# Tuning a nanobody against a bacterial DUF1330 protein

The starting design is a 126-residue nanobody, modelled against a bacterial DUF1330 domain-containing protein.

Target sequence: MIETLVGLHVVDAEVYAEYRRRMTPLLQSVGGGFRYDFEISQTLKAETPETINRLFIITFPNPKAREEFFKDSTYLEIKQALFERGVAATTIIAEYSRGSENQSEEEANSTRS

Starting nanobody: QVQLVESGGGSVQAGGSLRLSCAASGNISRIAVLGWFRQAPGKEREGVAALFLRRDSTYYADSVKGRFTVSLDNAKNTVYLQMNSLKPEDTALYYCAATRSQLAYGLFGAWLMDYWGQGTQVTVSA

A model of the two together, with the target as the first chain:
């Protein structure tokens, strides 16, 4: 699993909610999903300048699935119609690989480093 | 929406210099990161250098620090990569790339980019 911690400055909550409704089936179709999803009441510290009022972890099974999702023409239409209106800024906070519960995944991660 | 066109690649002897250019056009006002990647045959595409435009800072891969310099000409919307003290290991296809996303400090990777150029070949002979 590869995962990205994302902060957004959402400026239109209804438009952003529609974006999430439209994109979620496409995300699921490549094996992706959201693990954590928060509305942020207050930011106490941020090293980057943009406002963050939404925070989530988006996950994909592998880099190919992530690429397929973000290059998909239907997704790009949804992004242009909704995401770009509802979101003033995107901040990528972190990315990482997540192991599975069985031991072979953790040993594979060790040998890759 | 955004077009990136690289130029300045070529062949040079080890110890030589080249300057790559990347002209950006289209809807570029919201670009947050402009940078350079390279890919040698049979290898993964790797980050080389980047400008973080919203915070006026730079990134360099350890393998190029002190030898490569990234810069921007705002009037021409052109990012440059000055490559000095070139080594055979620098031989690769060099790509200009950009994203509209702000990236946390220390984060730079190919999967984070929204736009790519076609690449320009750099060949460094021994």

Residues are numbered sequentially along each chain, not by an antibody scheme. Every structure and outcome here is a computer prediction, and nothing is measured in the laboratory.

The nanobody's CDR3 lies along a target strand. Its Gln102 forms backbone hydrogen bonds with the target's Thr90 and Ile92, and its Ala104 with Ile92. The nanobody's Ser101, Leu103 and Leu107 pack against that same isoleucine, while Tyr105 meets the target's Glu47 and Trp111 meets Glu95. The nanobody's Arg54 and Arg100 form salt bridges with Glu50 in a target loop and Glu84 in a helix, respectively, and its Arg30 hydrogen-bonds to the backbone of the target's Ala88.

Each candidate is compared with the parent sequence, the best design up to that point. Changes are always in the nanobody, and their contact partners are target residues.

## Arg55Ser + Gln102Thr

Our model suggests that Arg55Ser + Gln102Thr leaves recognition about the same. In CDR2, Arg55 only grazes the target's Thr48, so serine has little to lose. Thr102 reproduces glutamine's packing and backbone hydrogen bonds, which need no particular side chain. The parent stays.

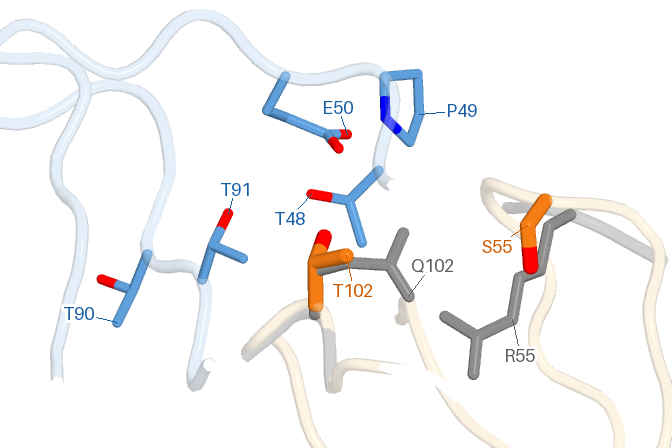
Gln102Thr and Arg55Ser near the target's Thr48, Glu50 and Thr91, with old side chains gray, new ones orange and target residues blue. Dashes in these pictures mark polar contacts in a single prediction; the discussion ignores those that don't recur across predictions.

## Arg100Lys + Gln102His

Arg100Lys + Gln102His is predicted to be neutral for binding. Lysine keeps the positive charge but not the salt bridge to Glu84. His102 packs on Glu50 instead of Thr48 and preserves the backbone pairing. The bridge seems dispensable here, unless histidine compensates. Neither change is kept.

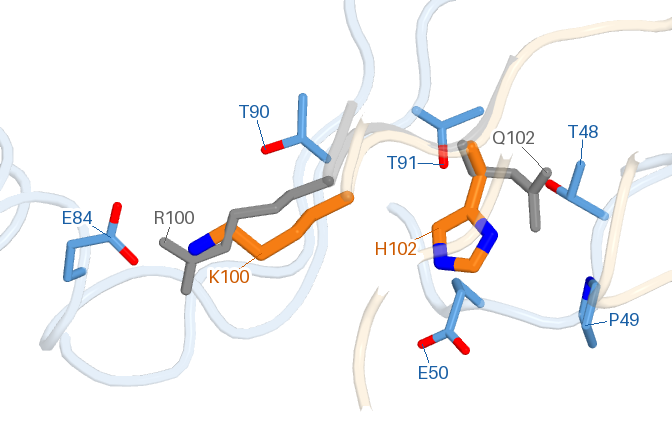
Gln102His and Arg100Lys with the target's Glu50, Glu84 and Thr91.

## Tyr105His + Leu112Phe

With Tyr105His + Leu112Phe, modelled binding is likely level with the parent's. His105 keeps the backbone hydrogen bond to Glu47 but loses the packing there. Phe112 rests on Ile92 and Glu95, where leucine only brushed Ile92. The extra contact brings no net gain, and the parent stays.

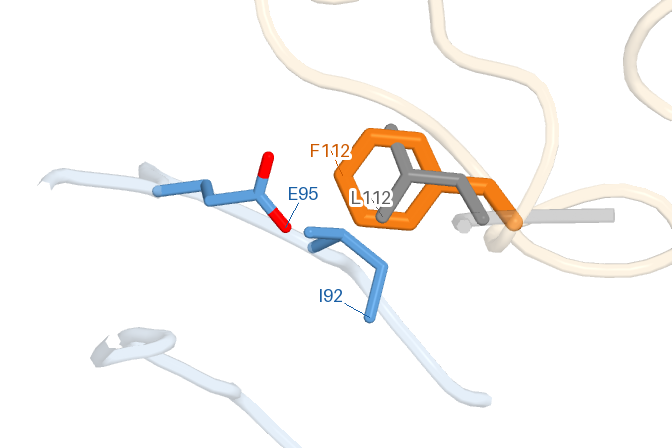
Leu112Phe beside the target's Ile92 and Glu95.

## Ala104Asp + Tyr105Ile

The model suggests that Ala104Asp + Tyr105Ile hinders recognition. Asp104 still pairs with the strand, but puts a negative charge near the target's Glu47, and Ile105 loses tyrosine's hold on that glutamate. Repulsion and lost contact may both contribute, despite a new salt bridge from the nanobody's Asp114 to Lys79. The candidate is dropped.

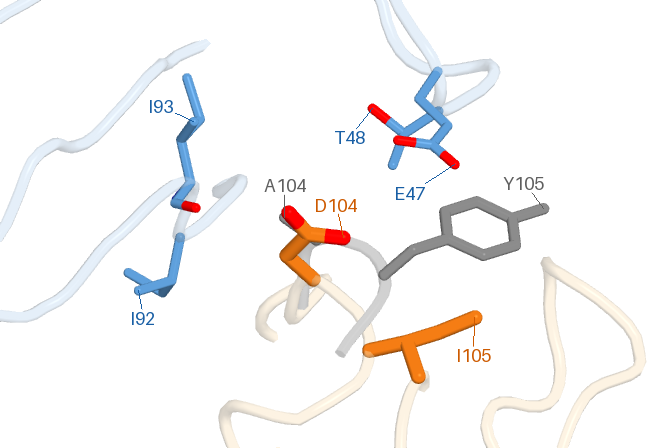
Ala104Asp and Tyr105Ile near the target's Glu47, Ile92 and Ile93.

## Arg54Gly + Leu112Ala

Arg54Gly + Leu112Ala has a favorable predicted effect on binding. Gly54 gives up the salt bridge to Glu50, and Ala112 touches Ile92 as lightly as leucine did. The nanobody shifts, however, and its Trp111 now packs on Ile92. Trimming side chains may allow a better fit, though neither change can be credited alone. This becomes the parent sequence.

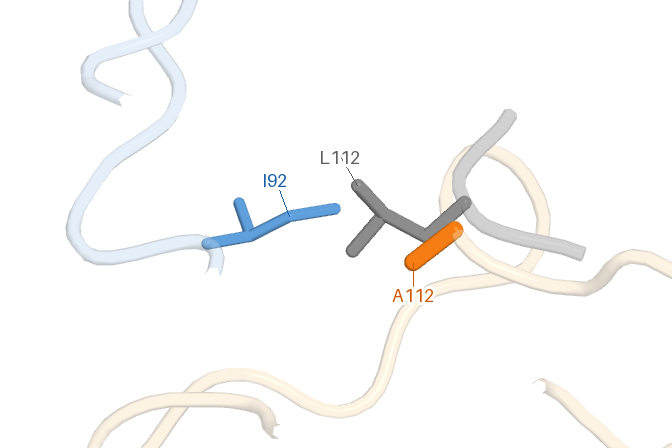
Leu112Ala beside the target's Ile92.

## Arg100His + Tyr105Trp

Arg100His + Tyr105Trp is expected to bind less well than the new parent. Arg100 now makes only a glancing contact with Glu84, which histidine loses. Trp105 keeps the backbone hydrogen bond to Glu47. Such small differences do not explain the decline, and the parent stays.

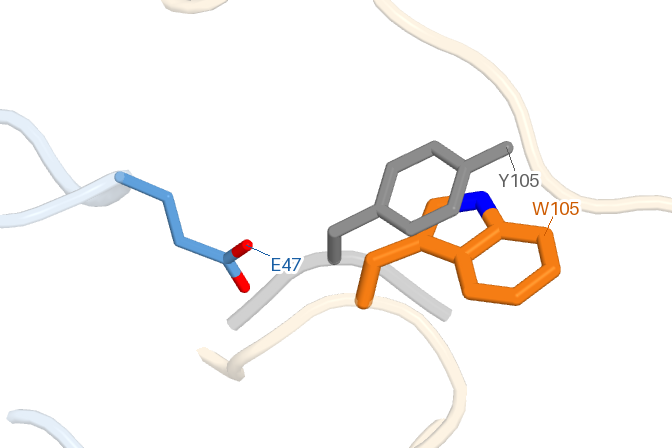
Tyr105Trp beside the target's Glu47.

## Ala104Thr + Leu107Ile

Our model suggests that Ala104Thr + Leu107Ile weakens recognition. Thr104 adds hydrogen bonds to the backbone of Ile92 and Ile93. Ile107 packs on Ile92 and Ala94 but misses Ile93, which leucine reaches, and the nanobody's Ser101 leaves Ile92. Branching close to the backbone may fit poorly against this strand. Both changes are discarded.

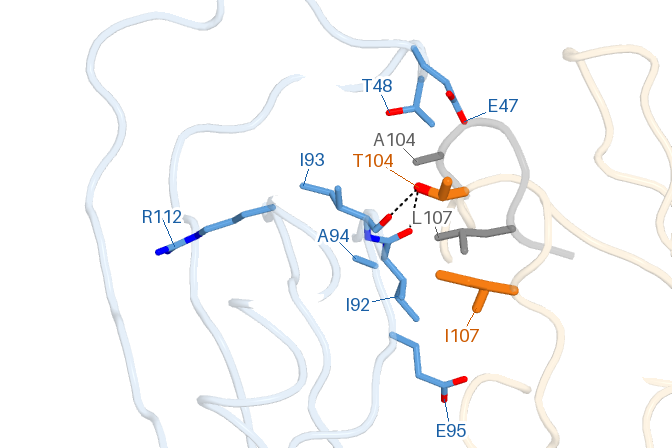
Ala104Thr and Leu107Ile along the target's Ile92, Ile93 and Ala94.

## Ala32Lys + Tyr105Pro

The computed effect of Ala32Lys + Tyr105Pro on binding is favorable. In CDR1, where alanine had no lasting contact, Lys32 forms a salt bridge with Glu50, and the nanobody's Gln102 gains a hydrogen bond to the same residue. Pro105 trades the backbone hydrogen bond to Glu47 for packing. Charge pairing or a stiffer CDR3 could each help. Both changes enter the parent.

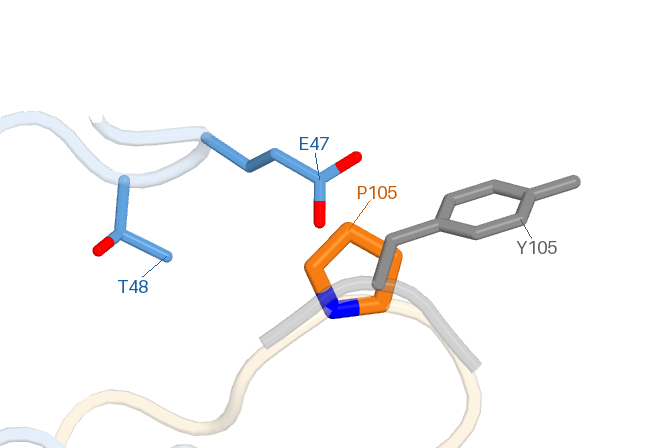
Tyr105Pro near the target's Glu47 and Thr48.

## Phe52Tyr + Arg55Ile

Phe52Tyr + Arg55Ile is predicted to bind better than the parent. Neither aromatic residue at 52 touches the target steadily. Ile55 packs on Pro49, a natural nonpolar partner, whereas arginine only skimmed Thr48. Elsewhere, the nanobody's Trp111 gains Thr4, while its Gln102 loses Glu50 and its Asp114 loses a bridge to Lys79. The new packing is a plausible cause, and both changes carry forward.

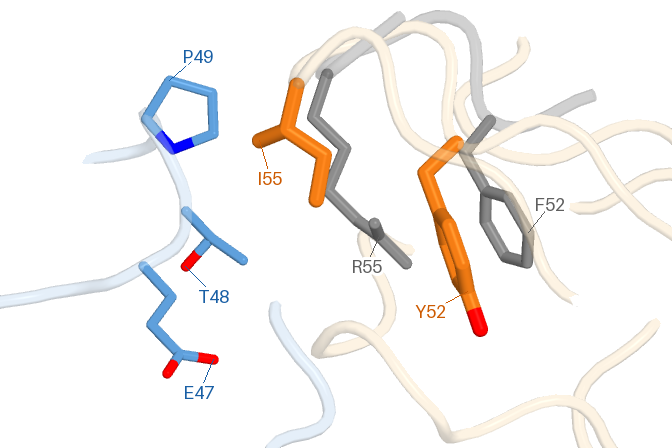
Arg55Ile and Phe52Tyr with the target's Glu47, Thr48 and Pro49.

## Arg100Ser + Leu103Thr

The model suggests that Arg100Ser + Leu103Thr greatly hinders recognition. Ser100 loses the salt bridge to Glu84, which is present again in this parent. Thr103 still packs on Ile92 but offers less nonpolar surface, and the nanobody's Gln102 loses its packing on Thr91. Since an earlier candidate tolerates losing the bridge, poorer packing may matter here. The parent stays.

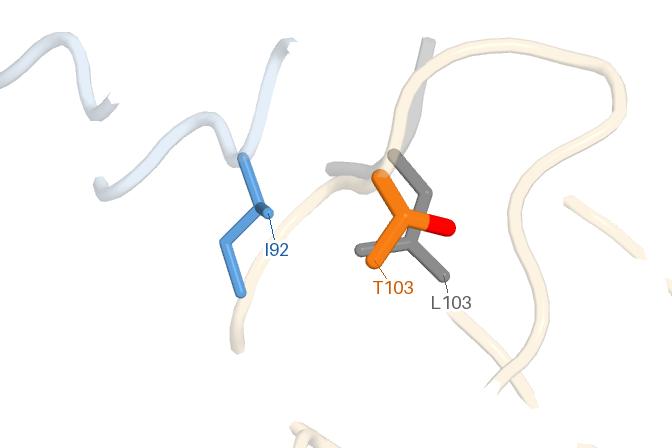
Leu103Thr against the target's Ile92.

## Leu103Met + Pro105Ser

Leu103Met + Pro105Ser comes out neutral for predicted binding. Met103 contacts Ile92 more loosely than leucine, while Ser105 replaces packing on Glu47 with hydrogen bonds. The nanobody's Ile55 moves from Pro49 to Glu47 and Thr48. Gains and losses may cancel, and neither change is kept.

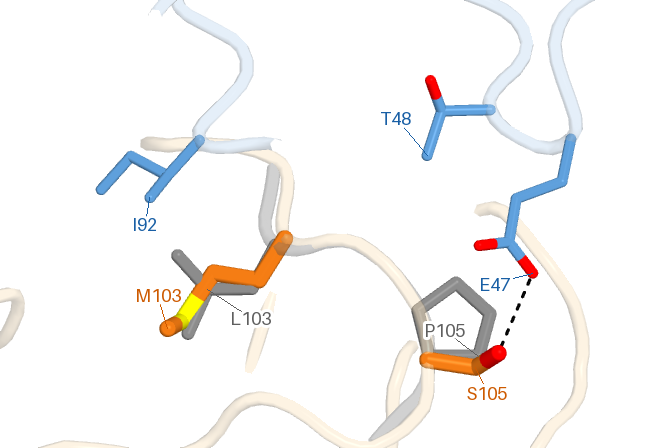
Pro105Ser and Leu103Met near the target's Glu47, Thr48 and Ile92.

## Gly54Ala + Ile55Asn

Gly54Ala + Ile55Asn likely falls below the parent in modelled binding. Ala54 packs on Pro49, which glycine hardly reaches, but polar Asn55 loses isoleucine's contact with it. This supports a nonpolar preference at 55. The candidate is dropped.

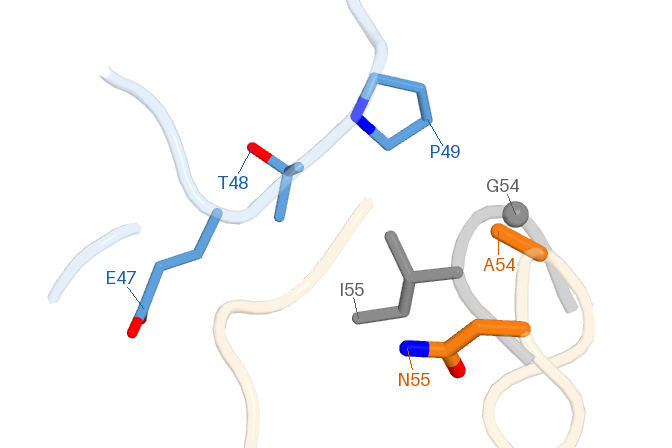
Ile55Asn and Gly54Ala near the target's Thr48 and Pro49.

## Ala104Asp + Leu107Val

Our model suggests that Ala104Asp + Leu107Val impairs recognition. Asp104 retains alanine's contacts, this time without a close approach to a like charge. The shorter Val107 only brushes Ile92, Ile93 and Ala94, where leucine packs on Ile92 and Ala94. Lost packing or a charge beside nonpolar Ile93 could be responsible. The parent stays.

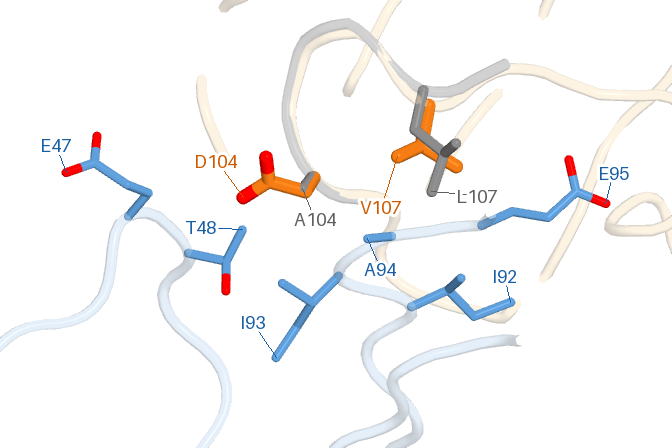
Ala104Asp and Leu107Val along the target's Ile92, Ile93 and Ala94.

## Gly54Val + Arg100Tyr

The predicted effect of Gly54Val + Arg100Tyr is neutral. Val54 gains packing on Pro49, and Tyr100 loses the bridge to Glu84. The nanobody's Lys32 now packs on Glu50 without a salt bridge, its Gln102 hydrogen-bonds there, and its Ile55 moves from Pro49 to Thr48. These contacts appear exchangeable, but the parent is retained.

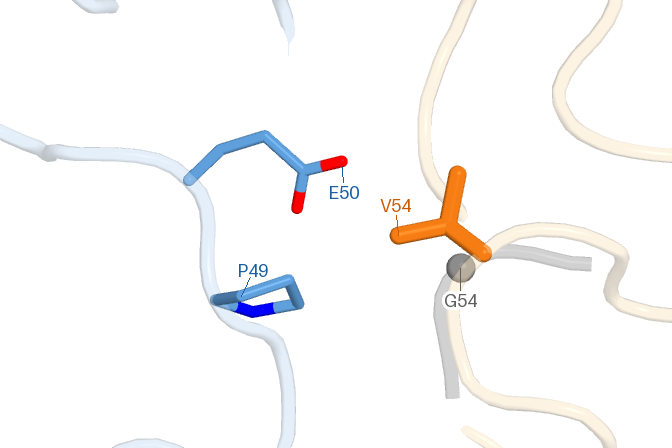
Gly54Val near the target's Pro49 and Glu50.

## Ile55Asp + Leu107Tyr

Ile55Asp + Leu107Tyr is expected to bind far worse than the parent. Asp55 loses Pro49 and brings a negative charge toward an acidic loop. Tyr107 keeps Ile92 but exchanges Ala94 for packing and a hydrogen bond with Glu95. The new bond apparently cannot offset the lost nonpolar fit, and both changes are discarded.

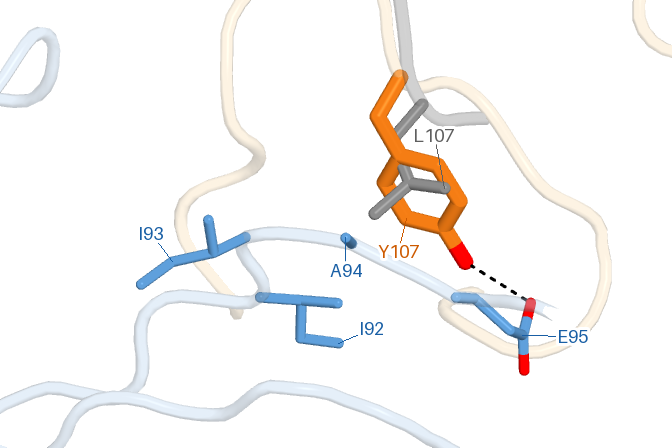
Leu107Tyr beside the target's Ile92, Ala94 and Glu95.

## Gly54Trp + Ala104Leu

The model suggests that Gly54Trp + Ala104Leu strongly hinders recognition. Trp54 packs on Thr48 and Pro49, and Leu104 keeps alanine's contacts. Although some contacts form elsewhere, the nanobody's Ile55 loses Pro49, its Ser101 loses Ile92 and its Gln102 loses Thr48. Added bulk at either position may displace these neighbors. The parent stays.

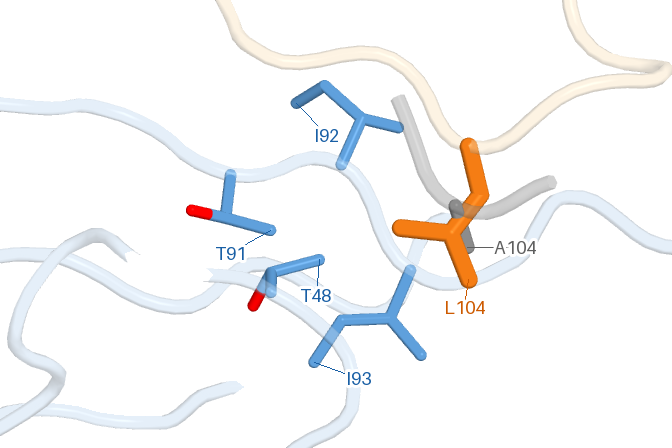
Ala104Leu near the target's Thr48, Ile92 and Ile93.

## Gln102Arg + Trp111Met

With Gln102Arg + Trp111Met, predicted binding roughly equals the parent's. Arg102 preserves glutamine's contacts and adds a salt bridge to Glu50. Met111 loses tryptophan's packing on Thr4, Ile92 and Glu95, but keeps Arg66, adds a backbone hydrogen bond to it and reaches Ile2. One change may offset the other, and neither is kept.

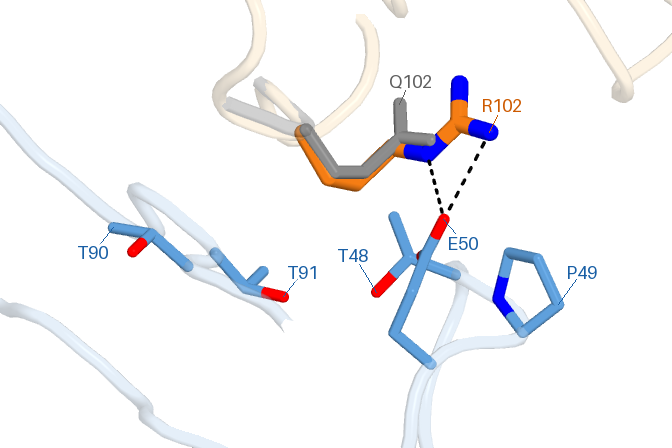
Gln102Arg near the target's Thr48, Glu50 and Thr91.

## The resulting nanobody

The best design carries Ala32Lys + Phe52Tyr + Arg54Gly + Arg55Ile + Tyr105Pro + Leu112Ala. It is predicted to bind far better than the start, with a confidently modelled interface.

Final sequence: QVQLVESGGGSVQAGGSLRLSCAASGNISRIKVLGWFRQAPGKEREGVAALYLGIDSTYYADSVKGRFTVSLDNAKNTVYLQMNSLKPEDTALYYCAATRSQLAPGLFGAWAMDYWGQGTQVTVSA

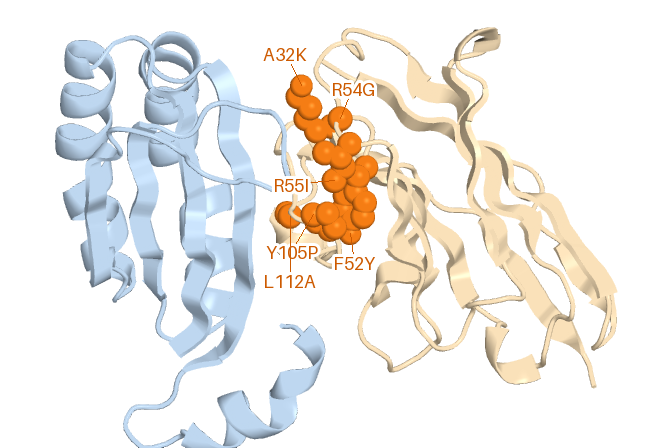
The final complex, with the target pale blue, the nanobody pale orange and side chains that differ from the start as orange spheres.

## What this target wants

Because the changes come in pairs, preferences at single positions are inferences. The predictions favor a CDR3 whose backbone at 102 and 104 pairs with the target's Thr90 and Ile92, with Ser101, Leu103, Leu107 and Trp111 gathered around Ile92. Position 102 accepts varied side chains. Alanine at 104 and leucine at 107 look best left alone, since every candidate replacing either is predicted to bind worse.

At the target's loop from Glu47 to Glu50, the predictions favor the nanobody's Lys32 opposite Glu50, nonpolar Ile55 on Pro49 and Pro105 against Glu47, though serine at 105 is tolerated. Gly54 and Ala112 are favored together, but larger residues can fit. Arg100 opposite the target's Glu84 is worth keeping without appearing essential.

The predictions argue against aspartate at 55 or 104, asparagine at 55, tryptophan at 54 and threonine at 103. An added salt bridge or hydrogen bond is no guarantee of better predicted binding, especially when it comes with poorer packing along the strand.